A methionine on one helix of the target sits at the heart of this binding site, with side chains from several binder helices gathered around it. The target is S-adenosyl-L-homocysteine hydrolase from Erythrobacteraceae, possibly a single domain of it, and the binder is a 63-residue minibinder. Every structure and outcome here is computed, and none has been measured in the lab.

Target sequence: MAMLVGAAVPVHAASDYSSAEKLRKLDIMLMVTALRCRHGSQNFQRDYEKFSAAHNVTMQGAAKTLQASYATKAGAKGARRQLDTISVGMANRYGQGHPWLECAELKQVTQNLAADRDSSRLLAAADELLANSRPAKFAMKR

Starting binder: VSLAFKRRIAELMANYDMPEAFKLIDEDAPDLDDEEFTRFMRKVFRIMNHPDEDDEFFEEEEE

Computed backbone of the complex, before any changes:
């Protein structure tokens, strides 16, 4: 019996929108936290600038994919509302600081991602860094 | 921090000119506390998401 109910939809096959959302959220989180951490000894704005330069094509593609996906479902104005939900939510969530990463840790992970030219690792990084709590096995730490 | 400044930052970030955006924030908005910073970023992102709206659209909203 072939399972065509939504529970069997492969995440990787159906996740162009989900991957784009994760990438957009990762970019916004790093951007917001880089600015939030700017006053301390662990300022990583330059590291984020390098990350952005290394991955801006991927991040721009993710933003376009996300906008196009929402526009297909809700029209252009509905897409803007959905994009607001994501970006405003991310500002609210990270504007007060990352829930479990300190500025020094954010600096280190941003440096690692900026040096990594393989954008395929960004999705794994998003899964770890956007989690609500520190995973028991935090791969980006070292 | 004026709406015009927030629009300038939104333009730079939309074009991924992050060095200039960060420089202007450091120069012209250096002392935002956490609540002010959160409101600032919310407005910047809303402007980025609504590129065809005028200043009056944004002035009606509480930040």
């Amino acid at each position: 019996m072939a399972m065509l109910v939504g529970a069997a939809v492969p995440v990787h096959a159906a996740s162009d929108y989900s991957s784009a959302e994760k990438l957009r959220k990762l970019d916004i989180m790093l951007m917001v936290t880089a600015l939030r951490c700017r006053h301390g000894s662990q300022n990583f704005q330059r590291d984020y600038e390098k990350f952005s330069a290394a991955h801006n094509v991927t991040m721009q593609g993710a933003a376009k994919t996300l906008q196009a996906s929402y526009a297909t479902k809700a029209g252009a104005k509905g897409a803007r509302r959905q994009l607001d939900t994501i970006s405003v939510g991310m500002a609210n969530r990270y504007g007060q600081g990352h829930p479990w990463l300190e500025c020094a840790e954010l600096k280190q992970v941003t440096q690692n991602l900026a040096a990594d030219r393989d954008s395929s690792r960004l999705l794994a990084a998003a899964d770890e860094l956007l989690a609500n709590s520190r995973p028991a096995k935090f791969a980006m730490k070292r | 921090v004026s709406l015009a400044f927030k629009r300038r930052i939104a333009e730079l970030m939309a074009n991924y000119d992050m060095p200039e955006a960060f420089k202007l924030i450091d120069e012209d908005a250096p002392d935002l506390d956490d609540e002010e910073f959160t409101r600032f970023m919310r407005k910047v992102f809303r402007i980025m998401n609504h590129p065809d709206e005028d200043d009056e659209f944004f002035e009606e909203e509480e930040e």

That methionine, M31, forms a nonpolar patch with the target's I28, V32 and L35. Around it lie charged target residues, including R36, R38 and D84.

## Trial 1: M18→K

With M18→K, in the binder's second helix, predicted affinity falls. Methionine rests against the target's M31 and Y48. Lysine hydrogen-bonds to the target's Y48 and S52 but leaves M31, and the binder's Y16 and F22 lose contacts too. The new bonds apparently cannot repay the lost packing.

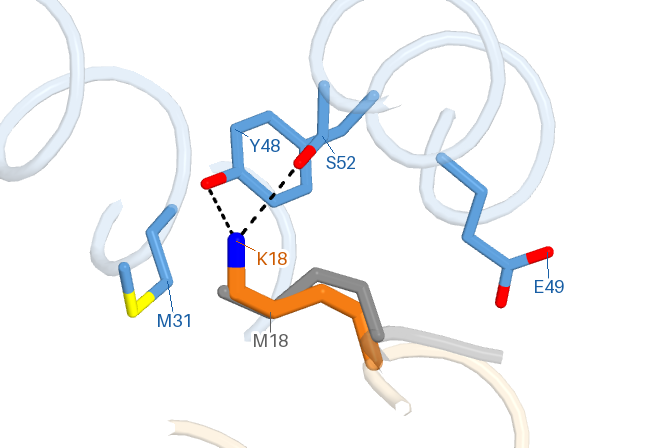
M18→K beside target M31, Y48 and S52, with the old side chain gray, the new one orange and target residues blue. Here and below, any dashes link polar atoms that lie close in one sampled model; only those that persist from model to model count as bonds in the text.

## Trial 2: K23→R

The swap K23→R is predicted to be neutral. Neither side chain at this second-helix position holds on to the target. A salt bridge from binder D52 to target R80 disappears at no evident cost.

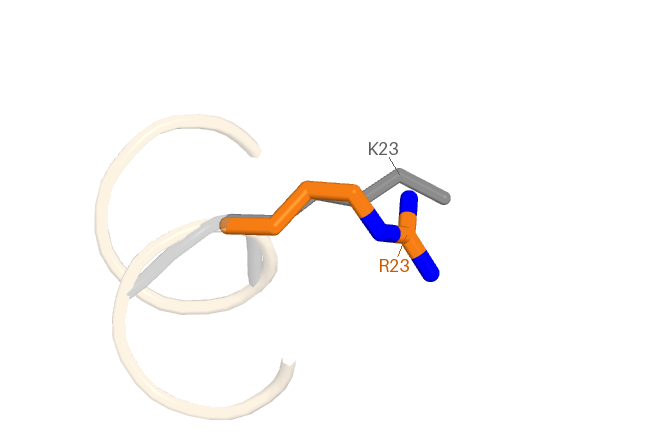
K23→R, with no target residue near enough to draw.

## Trial 3: F22→Y

F22→Y makes a poorer predicted binder. From the second helix, phenylalanine nestles among the target's M31, A34, L35, Q45, Y48 and E49. Tyrosine hydrogen-bonds to the M31 backbone but stops packing against M31 and E49. The binder's M13 and M18 also lose touch with that methionine, which may account for the loss.

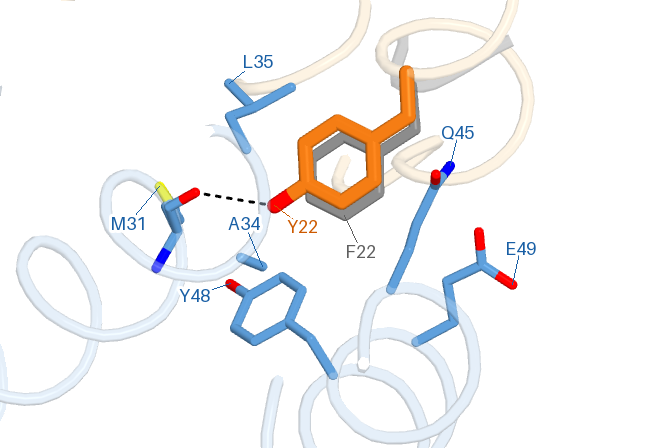
F22→Y among target M31, A34, L35, Q45, Y48 and E49.

## Trial 4: M48→D

M48→D, in the binder's third helix, is predicted to be deleterious. Methionine only grazes target R24, and aspartate only grazes target D84, while contacts elsewhere are both gained and lost. Bringing two acids together could be unfavorable, but the contacts give no clear explanation.

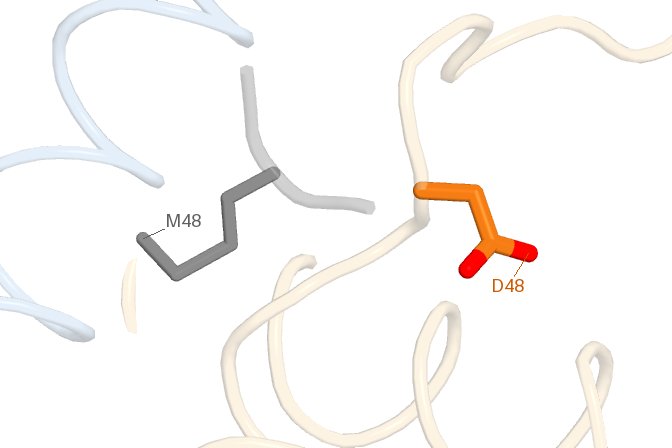
M48→D, with the old binder overlaid on the new pose and no target residue in drawing range.

## Trial 5: N49→L

The design carrying N49→L is predicted to bind worse. This third-helix asparagine touches target L83 and hydrogen-bonds to target D84 and S87. Leucine lies against L83 and D84, but its side chain cannot form those bonds, the likely source of the penalty. The starting design remains the current lead.

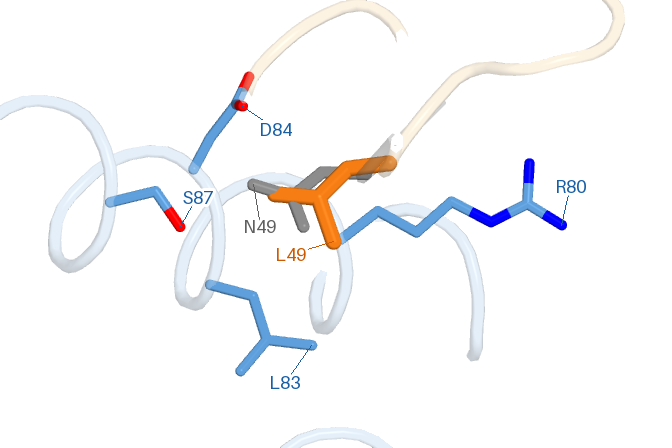
N49→L near target R80, L83, D84 and S87.

## Trial 6: F37→L

With F37→L, predicted affinity rises. Phenylalanine reaches from the third helix to the target's V32, L35, R36 and G95. Leucine keeps only L35 and R36, while the neighboring binder residue T38 now meets target N92. A smaller side chain may let the helix settle more comfortably. This design becomes the current lead.

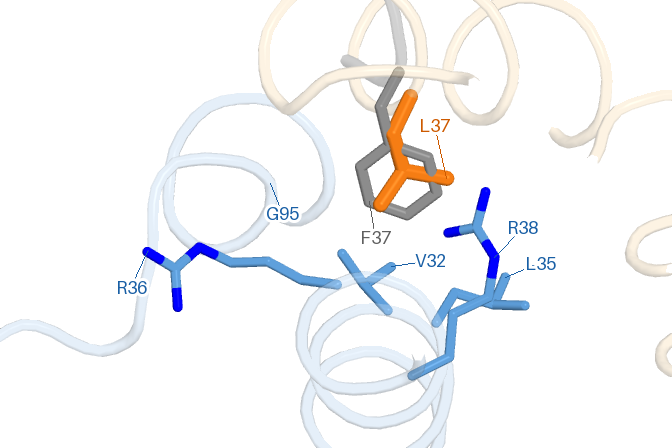
F37→L beside target V32, L35, R36 and G95.

## Trial 7: L37→Y

L37→Y brings a predicted loss, so leucine stays. Tyrosine regains the target's V32 and G95 and hydrogen-bonds to the V32 backbone. However, binder F22 loses target M31 and A34, and binder T38 loses a hydrogen bond to target Q96. Both aromatic residues trail leucine here, suggesting that a bulky ring compromises the wider fit.

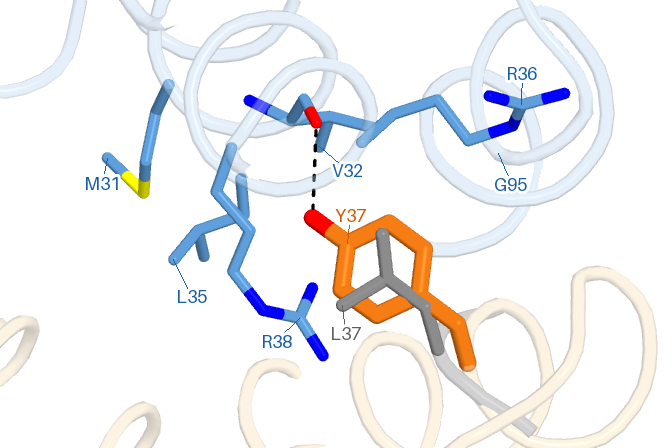
L37→Y with target M31, V32, L35, R36 and G95.

## Trial 8: V1→P

V1→P yields a better predicted binder. Neither valine nor proline makes lasting contact with the target from the binder's N-terminus, so the contacts do not explain the gain. Proline's restricted backbone might steady the start of the chain. The current lead now carries both P1 and L37.

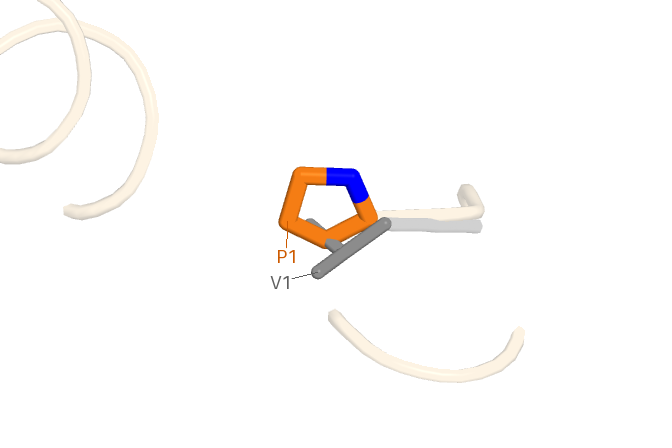
V1→P, with no target residue close enough to show.

## Trial 9: F45→Y

Predicted affinity holds about level with F45→Y, and the swap is not kept. On the third helix, phenylalanine spans the target's I28, M31, V32, S87 and A91. Tyrosine retains I28, M31 and S87, which seems to be enough for the ring to do its job.

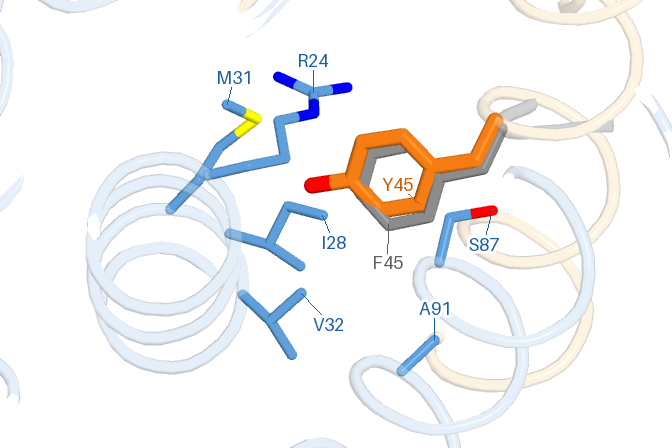
F45→Y among target I28, M31, V32, S87 and A91.

## Trial 10: M18→K

Repeated on the current lead, M18→K is again predicted to be deleterious. Lysine once more trades target M31 for hydrogen bonds to target Y48 and S52. As before, binder Y16 loses target M59 and binder F22 loses target A34. The repeat strengthens the case for a nonpolar side chain here.

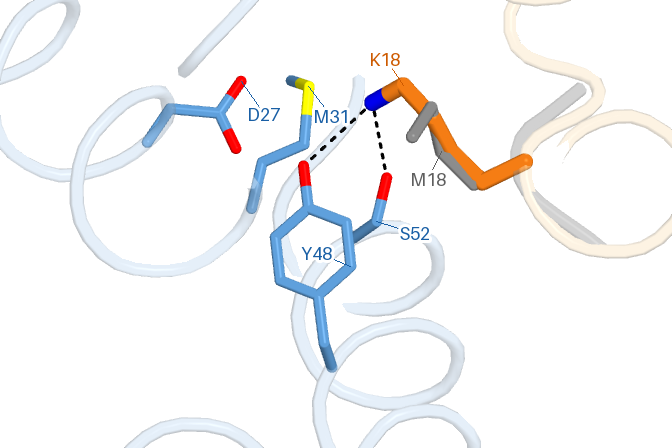
M18→K near target D27, M31, Y48 and S52.

## Trial 11: P30→K

P30→K, in the loop between the binder's second and third helices, is predicted to bind about as well as the current lead. Both residues hydrogen-bond to the target's R38 and H39 through the backbone, so the side chain probably matters little.

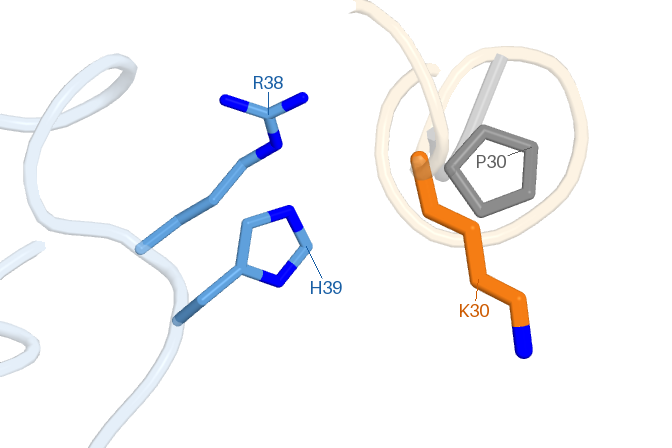
P30→K beside target R38 and H39.

## Trial 12: K23→R

On the current lead, K23→R again leaves predicted affinity essentially unchanged. The swap preserves the positive charge, and neither residue steadily engages the target.

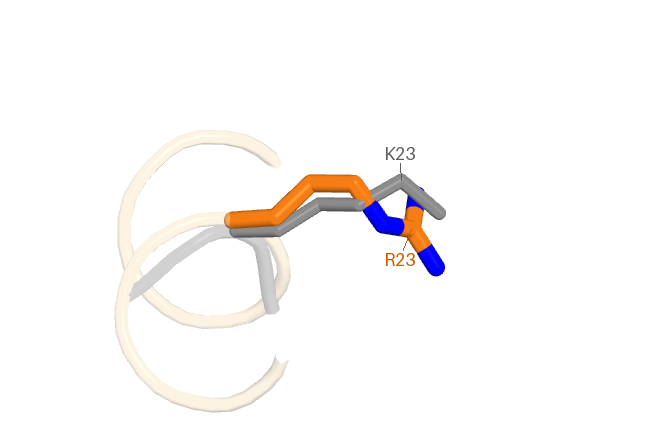
K23→R, with the target too distant to draw.

## Trial 13: L32→F

L32→F gives neither a predicted gain nor a loss. Leucine in this binder loop merely brushes target R38, and the larger phenylalanine does no more. The added bulk seems to find nothing to fill.

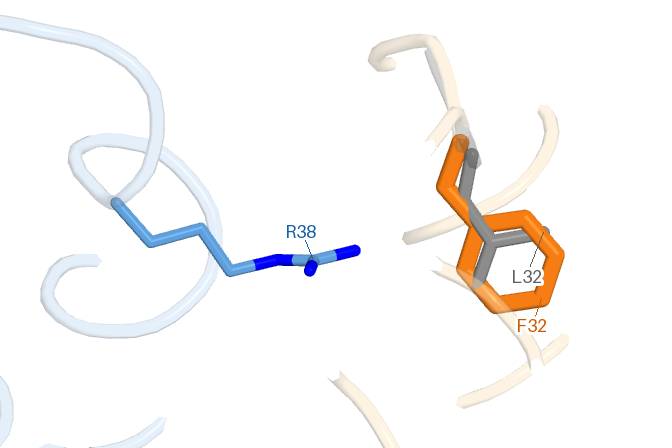
L32→F near target R38.

## Trial 14: F22→Y

This time F22→Y is predicted to be neutral, and phenylalanine stays. Tyrosine again exchanges packing on target M31 for a bond to its backbone. Unlike in trial 3, it keeps target E49, and the binder's M13 and M18 lose nothing. Binder M41 also picks up target V32. The hydroxyl may be tolerable when the surrounding packing survives.

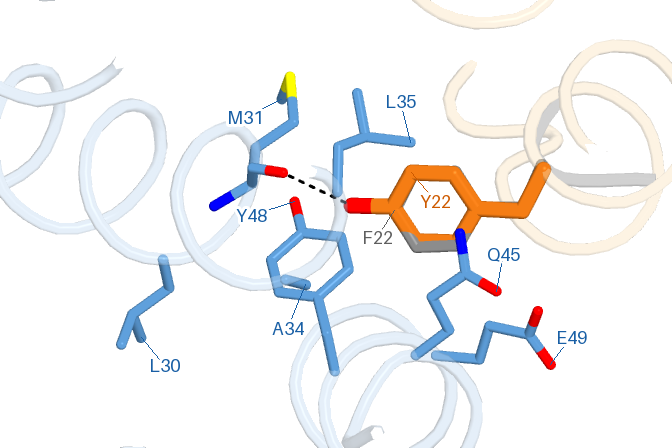
F22→Y surrounded by target M31, A34, L35, Q45, Y48 and E49.

## Trial 15: R46→I

R46→I makes a comparable predicted binder and is not carried forward. Isoleucine preserves this third-helix position's contact with target V88 but gives up the salt bridge to target D84. Meanwhile, binder N49 gains a hydrogen bond to the backbone of target L83. Either the bridge contributes little, or the new bond may offset it.

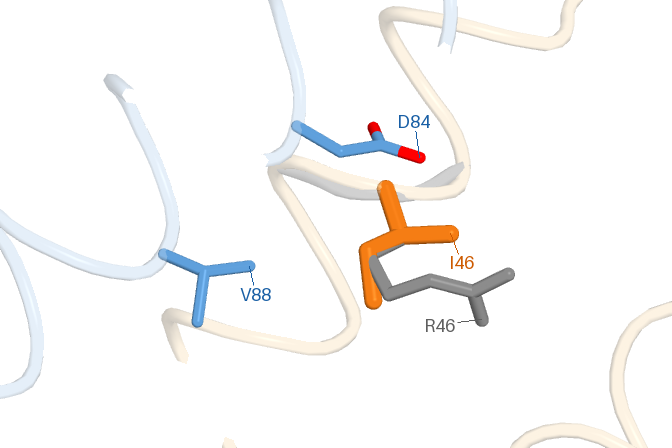
R46→I beside target D84 and V88.

## Trial 16: N49→L

Predicted affinity falls again when N49→L is applied to the current lead. The hydrogen bonds to target D84 and S87 vanish, as do binder R46's salt bridge to D84 and binder Y16's contact with target M59. The missing hydrogen bonds are common to both leucine trials, making them the likeliest cause.

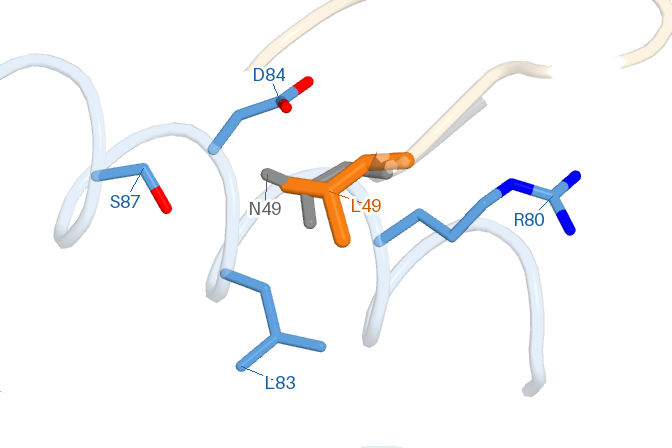
N49→L with target R80, L83, D84 and S87.

## Trial 17: P30→Y

P30→Y has no appreciable effect on predicted binding, so proline remains. Tyrosine keeps the backbone bonds to target R38 and H39 and also leans against both residues. That extra contact at the edge of the site appears to be worth little.

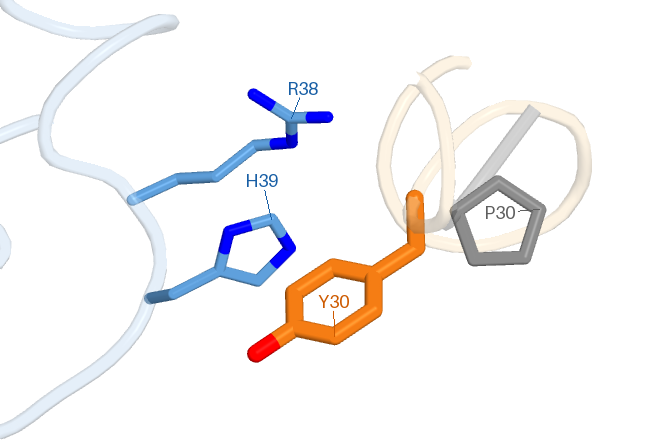
P30→Y alongside target R38 and H39.

## Trial 18: F45→N

With F45→N, the design is predicted to bind worse. Asparagine touches target S87 and hydrogen-bonds to target R24, but abandons the target's I28, M31, V32 and A91. Binder M41 gains contact with M31 and V32, while binder F22 loses M31. Since tyrosine is tolerated here, the missing ingredient is probably a broad ring over the nonpolar patch.

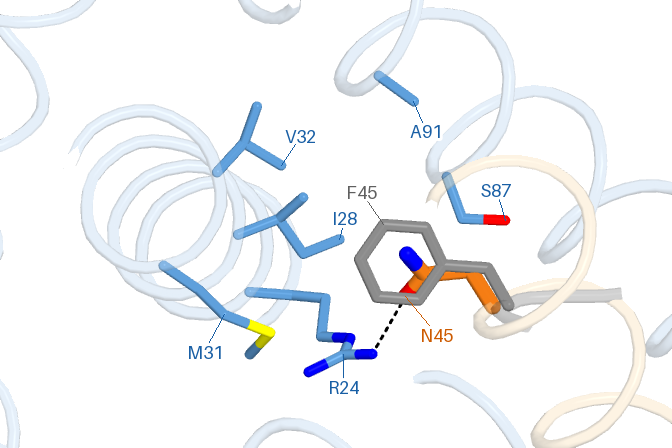
F45→N among target R24, I28, M31, V32, S87 and A91.

## Trial 19: P30→G

P30→G is predicted to be neutral. Even glycine, with no side chain, maintains the backbone bonds to target R38 and H39. Together with lysine and tyrosine, it points to a position that works through its main chain.

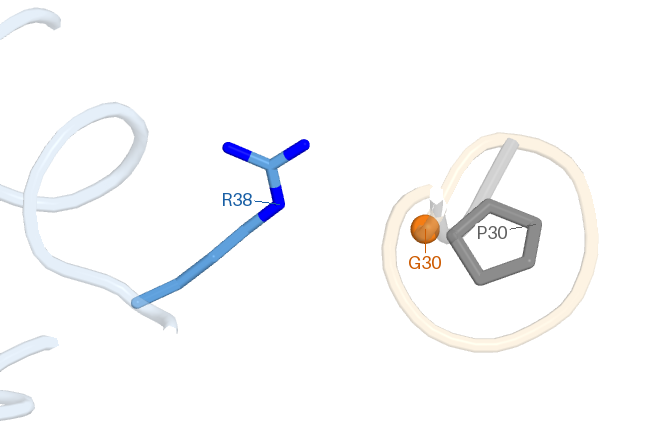
P30→G next to target R38.

## What this target wants

The best design overall carries V1→P/F37→L. It is predicted to bind better than the start, and its interface is modelled with confidence.

Final binder: PSLAFKRRIAELMANYDMPEAFKLIDEDAPDLDDEELTRFMRKVFRIMNHPDEDDEFFEEEEE

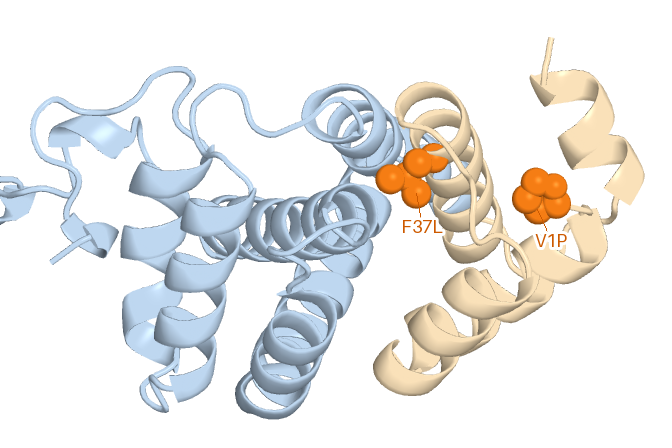
The final complex, with the target pale blue, the binder pale orange and the side chains of V1→P/F37→L as orange spheres.

The predictions favor nonpolar cover for the target's M31 and its neighbors: methionine at binder position 18 and aromatic rings at 22 and 45. Phenylalanine is the safer choice at 22, while tyrosine does about as well at 45. At binder position 37, against target L35 and R36, leucine is preferred to either ring tried, even though it touches less of the target.

Around that core, the predictions favor asparagine at binder position 49, hydrogen-bonded to target D84 and S87. Binder position 30 holds target R38 and H39 through its backbone and accepts varied residues, and the swaps tried at binder positions 23, 32 and 46 make little difference. Proline is favored at position 1 for reasons the interface does not reveal.

The binder swaps to avoid, on these predictions, are lysine at 18, asparagine at 45, aspartate at 48 and leucine at 49. Near the central methionine, a new hydrogen bond appears to be a poor exchange for lost nonpolar packing.